A methionine on a helical stretch of the target sits amid the site considered here, flanked by aromatic side chains, loops and a β-strand. The target is a Type VII secretion system protein EssD-like domain-containing protein from an unclassified Flavobacterium, and the binder is a 117-residue nanobody. All structures are models, and every effect on binding is predicted from them rather than measured.

Target sequence: MKKIFYFLFFLISVAMNAQNEPYDFSDLDTREKVISKAKTSSALQRNLLISEEFNGKDEFMNIVYITKEAAEKKLKIEERIIESLNQGKELSIQINPIYKGKSFVPEKIIIQISGDENFTEEILVW

Starting nanobody: EVQLVESGGGLVQTGGSLRLSCTASGSISIFSSMGWYRQVPGTQYELVAGILSNDAADYEDSVKGRFTISRDNAKNTLYLQMNSLKPEDTGMYYCAGLDLSSLSTSWGQGTQVTVSS

Co-folded model of the target and the binder:
């Protein structure tokens, strides 16, 4: 009983101390550095801020680099919006990247929906 | 809809300088990013310089160290300082911005830059 309790407490303590370091992209202050980071690590991937489903173009002003987790969350939100549009709902859509320091990686992306539905989603990147 | 109007183009000799201005009819804070593009007639537009809302800037390789993009939010104006101009810099220069609410790019009408040898 005492040995099982110490083992369980040790496992809980180890699990509570296991944390991911937060991303820090503050040094990626040029497009070349961001592209290089995306090529050499899985931390960042290229994304269209306005996806092709919303007539977004593959051009400088519409390209962002974000984490895989952020890209996955963004995709799920976009799928929800597309489903609502397919149901005939009328929506206004705003997509706002918010930057931190001089980084070319947004800190977060804010998606605001108004009209037949009203909601705001915050996608944390770093 | 915010309108963009370029100015400051003209004829200049090789090695000269020009400063382009792009004045918006409203707040330029509505743009997630802005940029300067150029075109020689019959060719594709090419990005010359771009700037993000945090003033992080990027440049085409052929203009790095010669051109500087900047903006003044209080004046709703984007700038392109062009130094050490070369004949290959000749073209129509356009200001553009990605509008956060319309999800589309706003373009100016352009200003001509001609660099003589």
């Amino acid at each position: 009983m005492k040995k099982i309790f110490y083992f369980l407490f040790f496992l809980i303590s180890v699990a509570m101390n296991a944390q991911n370091e937060p991303y820090d992209f503050s040094d990626l202050d040029t497009r070349e550095k961001v592209i290089s980071k995306a090529k050499t690590s899985s931390a960042l991937q290229r994304n269209l801020l306005i996806s092709e489903e919303f007539n977004g173009k593959d051009e400088f002003m519409n390209i962002v680099y974000i984490t895989k987790e952020a890209a996955e969350k963004k995709l799920k939100i976009e799928e929800r919006i597309i489903e609502s549009l397919n149901q005939g709902k009328e929506l206004s859509i705003q997509i706002n990247p918010i930057y931190k320091g001089k980084s070319f990686v947004p800190e977060k992306i804010i998606i605001q929906i108004s009209g037949d539905e009203n909601f705001t989603e915050e996608i944390l990147v770093w | 809809e915010v309108q963009l109007v370029e100015s400051g183009g003209g004829l200049v000799q090789t090695g000269g300088s020009l400063r382009l201005s792009c004045t918006a009819s409203g707040s330029i804070s509505i743009f997630s990013s802005m940029g300067w593009y150029r075109q020689v007639p019959g060719t594709q537009y090419e990005l010359v310089a771009g700037i993000l809302s945090n003033d992080a800037a990027d440049y085409e390789d052929s203009v790095k160290g010669r051109f500087t993009i900047s903006r003044d939010n209080a004046k709703n104006t984007l700038y392109l300082q062009m130094n050490s101009l070369k004949p290959e810099d000749t073209g129509m220069y356009y200001c553009a911005g990605l509008d956060l609410s319309s999800l589309s790019t706003s373009w100016g009408q352009g200003t001509q830059v001609t660099v003589s040898s």

Numbering runs sequentially along each chain and follows no antibody scheme. Substitutions are always in the binder, and each trial is compared with the baseline, the best design up to that point.

## Trial 1: CDR1, CDR2 and CDR3

Affinity for the target after S33V+A57V+G97R is predicted to be greatly reduced. V33 still touches target M61 but cannot make serine's hydrogen bond to its backbone. V57 and R97 only graze the target, like their predecessors, while binder S32 loses target P97 and binder Y37 loses M61. Added bulk may unsettle the fit, though no one substitution can be blamed.

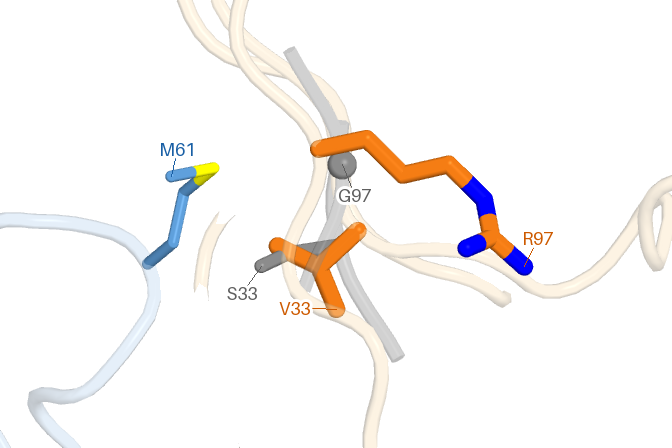
S33V and G97R near target M61, with old side chains in gray, new ones in orange and target residues in blue. These views use one predicted model apiece and draw its polar contacts as dashes; the text goes by what most predictions agree on, which may be fewer bonds.

## Trial 2: CDR1 and CDR2

S33N+L52I+N54R, compared with the baseline, produces much looser predicted binding. N33 and I52 keep the original contacts. Binder N54, however, lies against target Y99 and hydrogen-bonds to the G101–S103 loop, whereas R54 finds no stable partner. Losing a short polar side chain suited to that loop is a plausible cause, although it is not tested alone.

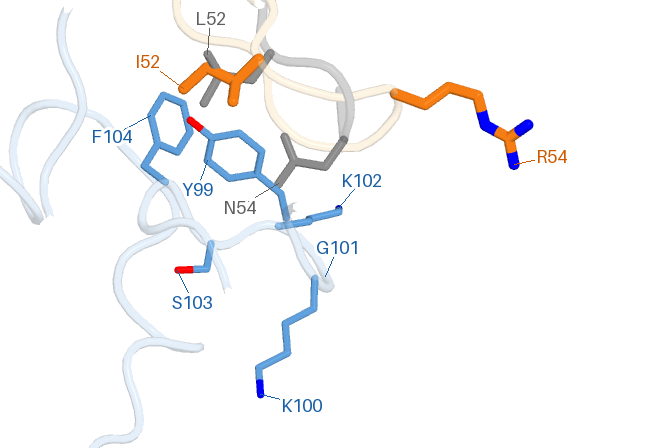
N54R and L52I beside the target segment from Y99 to F104.

## Trial 3: CDR2 and CDR3

If L52Y+D55Y+A96P is made, binding is likely to be far poorer. Y52 adds target F60 to leucine's partners, Y99 and F104. Y55 makes no lasting contact, and P96 stays against target M61. Binder S33 loses its side-chain packing with M61, and binder N54 its backbone bond to target K102. The larger ring or the proline may distort the fit.

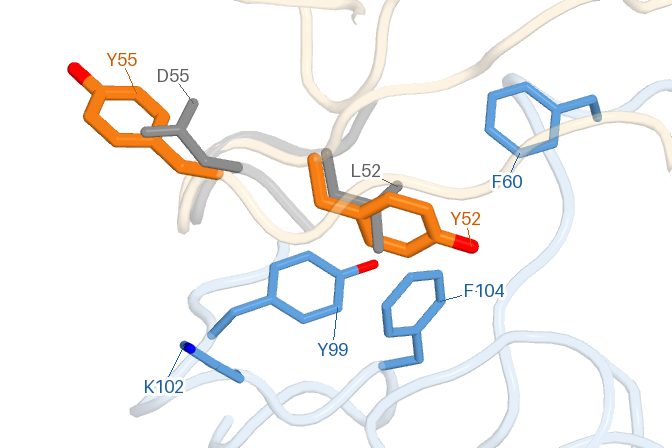
L52Y and D55Y with target F60, Y99, K102 and F104.

## Trial 4: position 103

L103A is evaluated for its effect on binding, and the computed call is unfavorable. In CDR3, leucine reaches target I50, I93 and I95, while alanine reaches only I50. The backbone hydrogen bond between binder L100 and target I95 also disappears, as does the contact of binder S101 with target Q94. Leucine probably holds CDR3 against the strand by filling this hydrophobic patch.

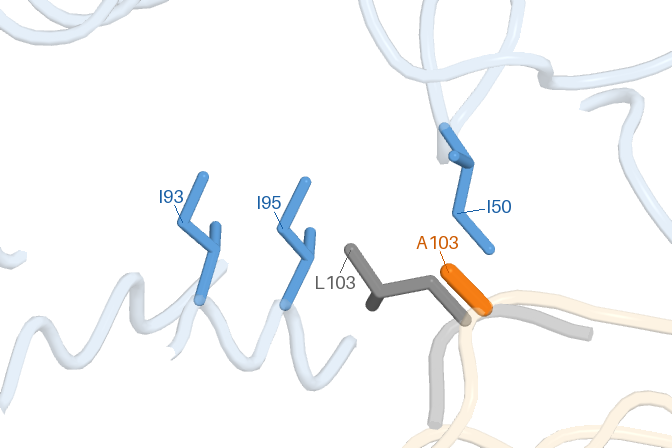
L103A with target I50, I93 and I95.

## Trial 5: position 55

Engineered into the baseline, D55E is predicted to preserve binding. Either acid in CDR2 only brushes target K102, and a new contact between binder A56 and that lysine brings no evident benefit. Keeping the charge at such a peripheral position appears to change little.

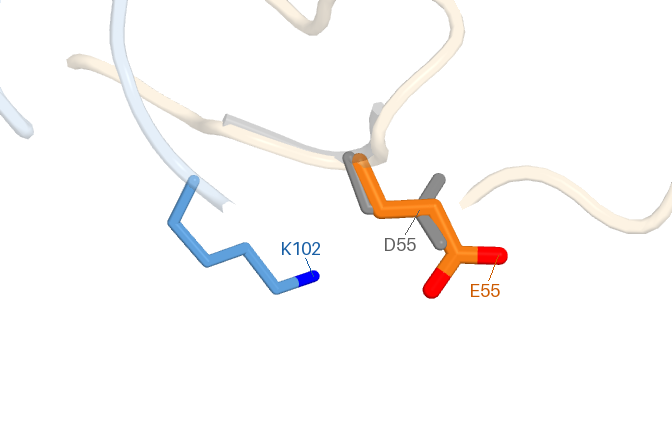
D55E near target K102.

## Trial 6: position 52

Predicted affinity after L52F is sharply reduced. Like tyrosine earlier, phenylalanine in CDR2 touches target F60 as well as Y99 and F104. Across the interface, binder L100 loses its backbone bond to target I95, and binder S101 loses target Q94. A rigid ring may be too large for this aromatic cluster, shifting the binder enough to disturb CDR3.

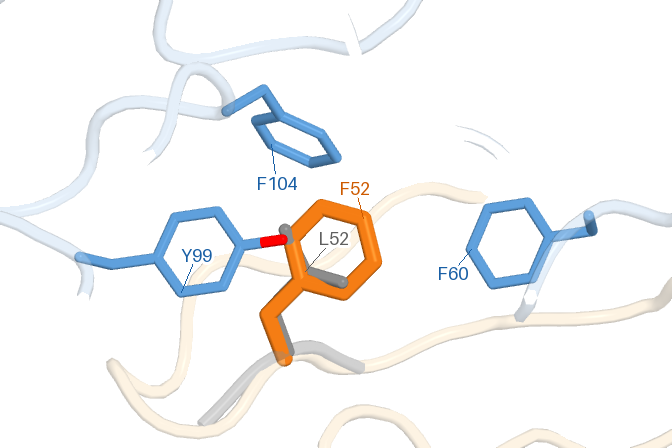
L52F among target F60, Y99 and F104.

## Trial 7: CDR1, CDR2 and CDR3

Relative to the baseline, S33R+S53G+S101M gives looser binding in the model. R33 trades serine's bond to the target M61 backbone for bonds to Y99 and the backbones of F60 and I63. G53 remains marginal, and M101 keeps target Q94. Meanwhile, binder A96, L98 and L100 lose contacts with target M61, N62 and I95, respectively. The new hydrogen bonds apparently fail to offset a less well seated CDR3.

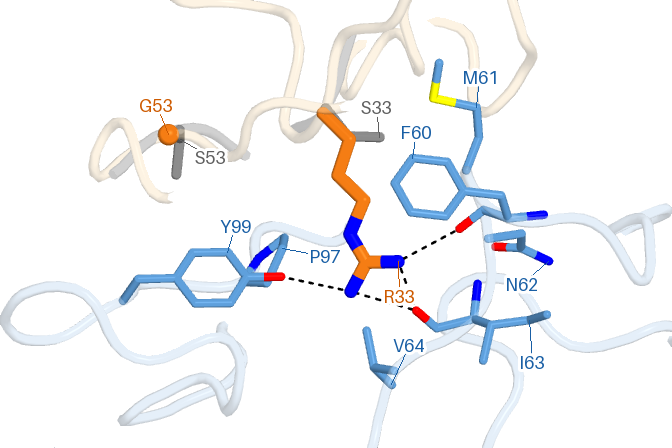
S33R and S53G with target F60 to V64, P97 and Y99.

## Trial 8: CDR2 and CDR3

With L52M+N54L+L100T, binding is expected to be much poorer. M52 retains target F104 but loses Y99, and L54 gives up asparagine's hydrogen bonds to the target loop. T100 keeps its backbone pairing with target I95 and adds hydrogen bonds to I95 and N96. The CDR2 losses probably dominate, leaving the value of threonine itself unknown.

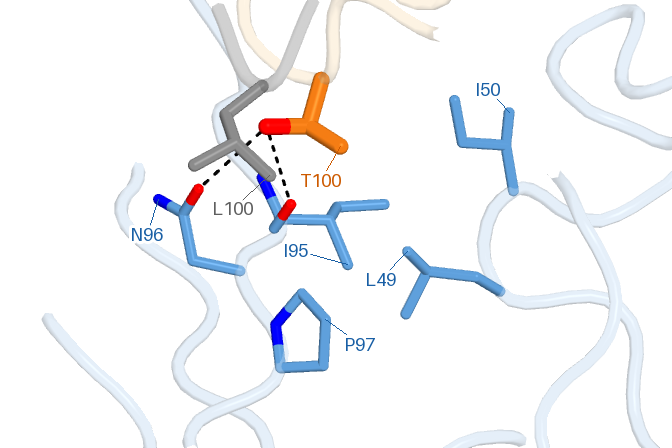
L100T with target L49, I50 and I95 to P97.

## Trial 9: CDR2 and CDR3

For S53T+A56P+G97Y, the predicted effect on binding is strongly unfavorable. T53 settles against target Y99, P56 adds target K102 to F104, and Y97 scarcely meets target M61. Binder F31 gains target I98, but binder S32 and S101 lose target P97 and Q94, and N54 loses its bond to K102. Proline's rigidity or the bulk replacing glycine could be responsible.

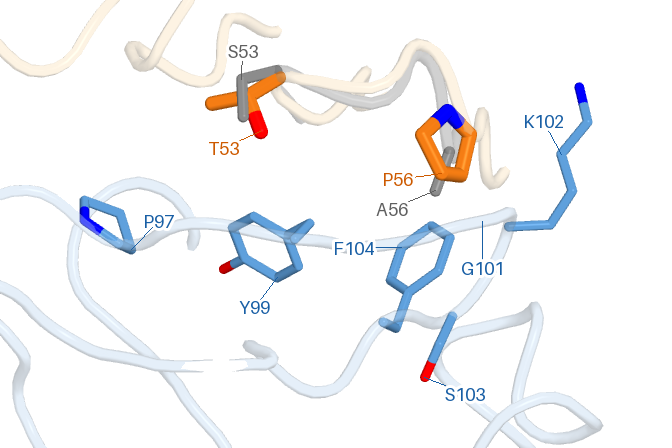
A56P and S53T with target P97, Y99 and G101 to F104.

## Trial 10: position 100

Introduced into the baseline, L100D leaves modelled binding about the same. Aspartate keeps the backbone hydrogen bond to target I95 and lies against I95 as well as N96. This CDR3 position seems to bind largely through its main chain, which would explain why a charge can replace leucine.

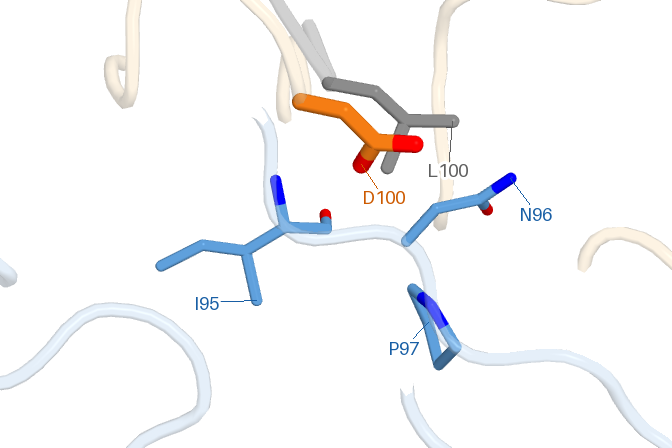
L100D beside target I95, N96 and P97.

## Trial 11: position 98

Affinity after L98S is predicted to fall steeply. This CDR3 leucine spans target I50, M61 and N62, whereas serine touches only M61. Binder S33 also loses its hold on M61, and binder L100 its backbone bond to target I95. A small polar residue likely leaves a gap where leucine supports the surrounding interface.

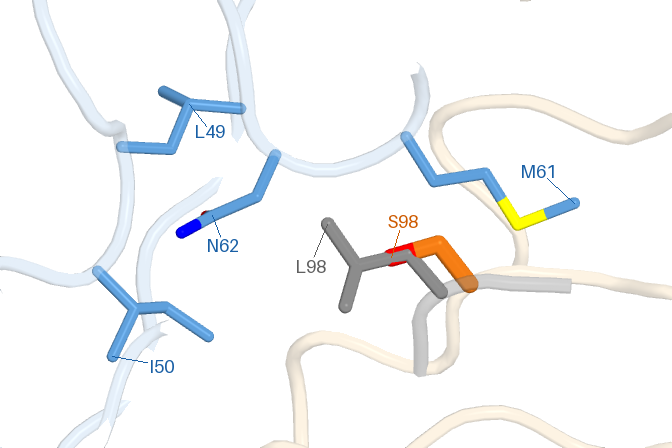
L98S with target L49, I50, M61 and N62.

## Trial 12: position 98 again

L98D, set against the baseline, yields far looser predicted binding. The model offers no reliable placement of the binder, so new contacts cannot be described. Aspartate would remove leucine's nonpolar bulk and put a charge near target I50 and M61, where shedding water is probably costly.

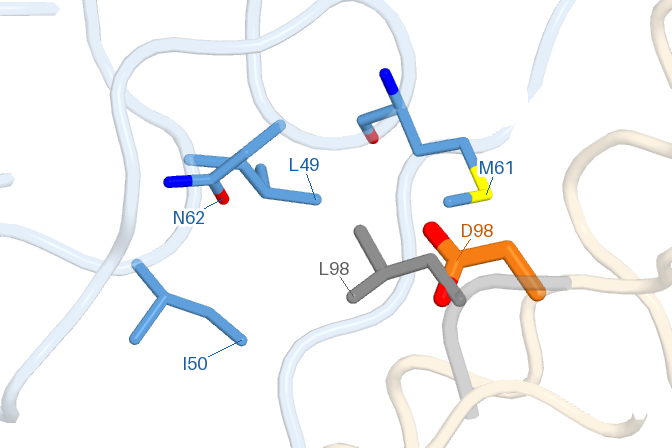
L98D and the site formed by target L49, I50, M61 and N62.

## Trial 13: position 56

If A56K is introduced, binding is likely to be far weaker. Alanine in CDR2 rests on target F104. Lysine keeps that contact, reaches target D29 and K102, and hydrogen-bonds to the D29 backbone, while binder N54 loses its backbone bond to K102. Crowding or repulsion between the lysines may contribute, but the contacts do not explain so large a drop.

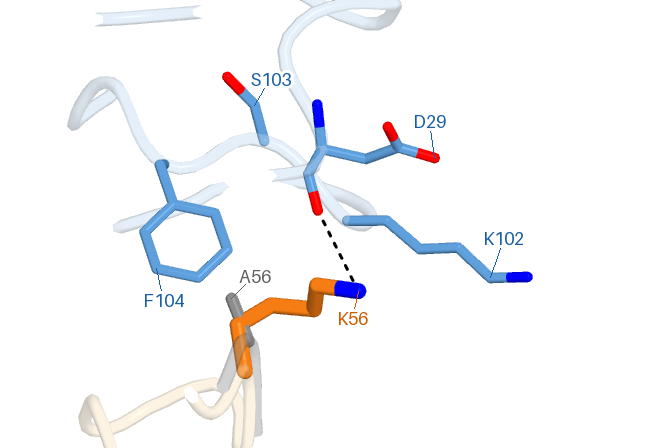
A56K with target D29, K102, S103 and F104.

## Trial 14: CDR1 and CDR2

When S33Q+G50R+L52S is evaluated, the computed call is strongly unfavorable. No dependable binding arrangement emerges. In the baseline, binder G50 lies just at the edge of target F60, so arginine may lack room, and S52 would withdraw nonpolar surface from target Y99 and F104. Their effects cannot be separated from that of Q33 near target M61.

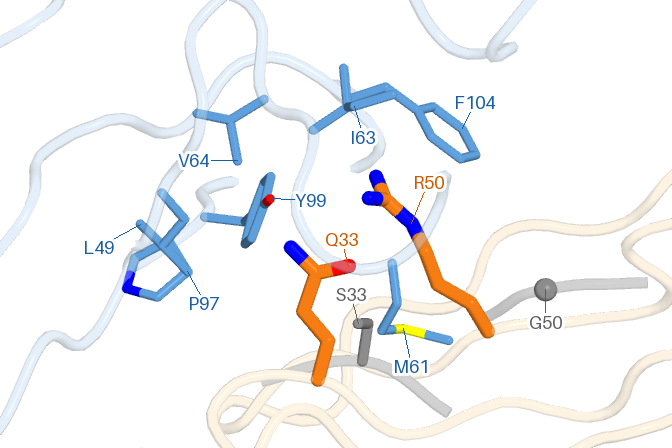
S33Q and G50R with target L49, M61, I63, V64, P97, Y99 and F104.

## Trial 15: position 100 again

Engineered into the baseline, L100V is predicted to tighten binding. Valine keeps the backbone bond to target I95 and lies against both I95 and N96. Binder S101 gains a hydrogen bond to target Q94, although binder N54 loses its backbone bond to K102. Aspartate makes similar contacts at position 100 without benefit, so valine's β-branched preference for an extended backbone may be what helps. L100V is carried forward.

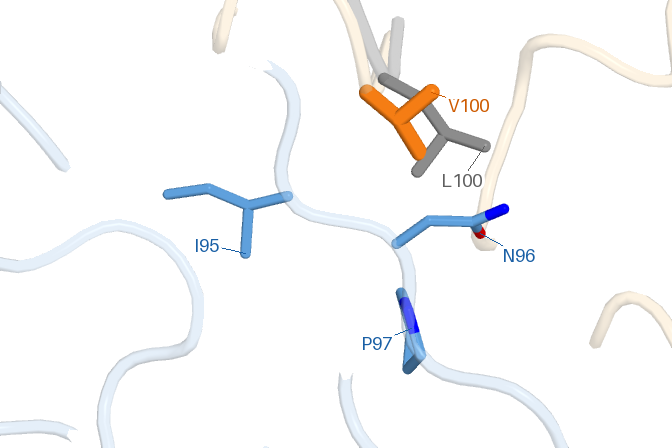
L100V beside target I95, N96 and P97.

## Trial 16: CDR1 and CDR3

Predicted affinity after G35P+S101D+L103I is greatly reduced. P35 presses against target F60 and M61, D101 loses serine's hydrogen bond to target Q94, and I103 keeps target I50 but misses I93 and I95. Binder Y37 and T105 also lose target M61 and E59, respectively. The retreat from the isoleucine patch recalls L103A, though any of the substitutions may contribute.

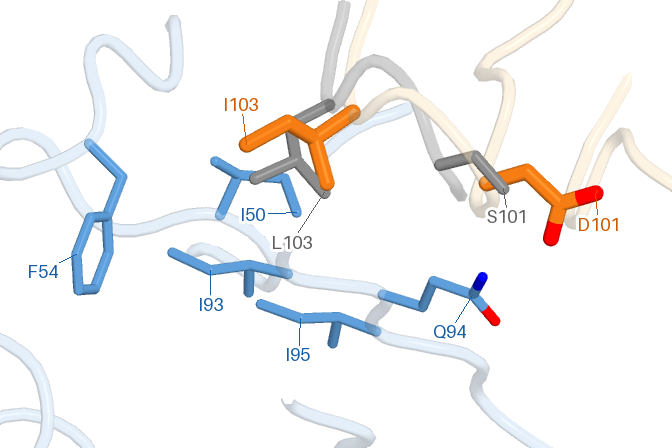
L103I and S101D with target I50, F54 and I93 to I95.

## Trial 17: CDR1, CDR2 and CDR3

S33A+D58H+S102R, compared with the baseline, produces tighter predicted binding. A33 exchanges the hydrogen bond to target M61 for nonpolar contact, H58 adds target F60 to R31 and F104, and R102, like serine, has no steady partner. Binder N54 regains its bond to target K102, while S101 loses its bond to Q94. A ring may suit the phenylalanines better than an acid does, but no substitution is isolated. All three are carried forward.

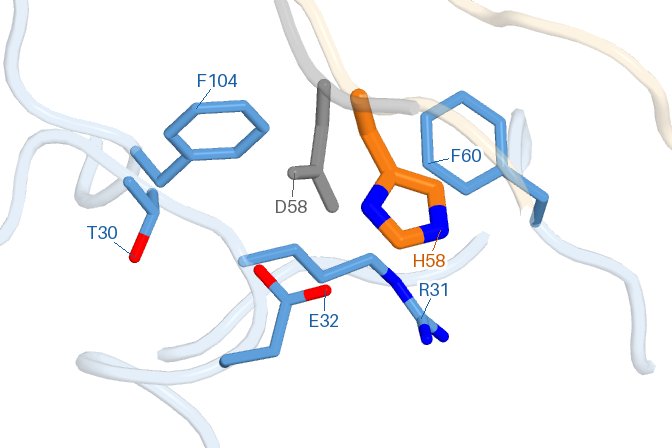
D58H with target T30 to E32, F60 and F104.

## Trial 18: position 59

If Y59F is made, binding is likely to be comparable. Both rings only skim target E32, so this CDR2 hydroxyl appears to contribute little. The baseline keeps tyrosine.

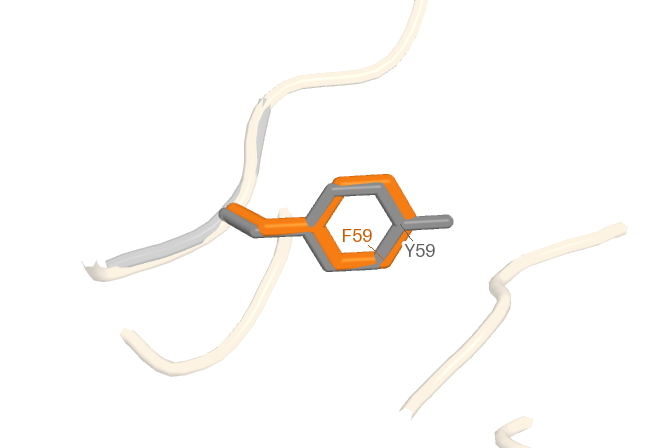
Y59F, with no target residue close enough to be drawn.

## The resulting design

The best design carries S33A+D58H+L100V+S102R. It is predicted to bind far better than the starting nanobody, and its interface is modelled with confidence.

Final nanobody: EVQLVESGGGLVQTGGSLRLSCTASGSISIFSAMGWYRQVPGTQYELVAGILSNDAAHYEDSVKGRFTISRDNAKNTLYLQMNSLKPEDTGMYYCAGLDVSRLSTSWGQGTQVTVSS

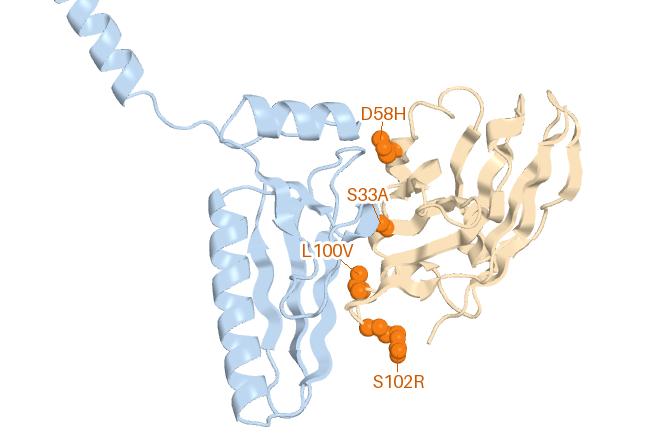
The final complex, with the target in pale blue, the binder in pale orange and side chains that differ from the start as orange spheres.

## What the target asks of a binder

The predictions favor close nonpolar packing around target M61, supplied by binder A33, Y37, A96, L98 and T105. Leucine at 98 appears essential among the residues tried, and leucine at 103 best covers target I50, I93 and I95. Between them, position 100 pairs with the target strand through its backbone, with valine preferred to leucine or aspartate.

At target F60, Y99 and F104, the predictions favor leucine at binder position 52 and alanine at 56, with histidine at 58 supported only in combination. Asparagine at 54 suits the backbone of the target G101–S103 loop, though it is never replaced alone. Binder positions 55 and 59 tolerate conservative changes.

The changes to avoid are a small polar or charged residue at 98, truncation at 103, an aromatic ring at 52 and lysine at 56. Replacing the glycines at 35, 50 and 97 is also suspect, on evidence from combined substitutions only. Extra contacts often accompany weaker predicted binding here, so a larger side chain is worth having only if the rest of the interface stays seated.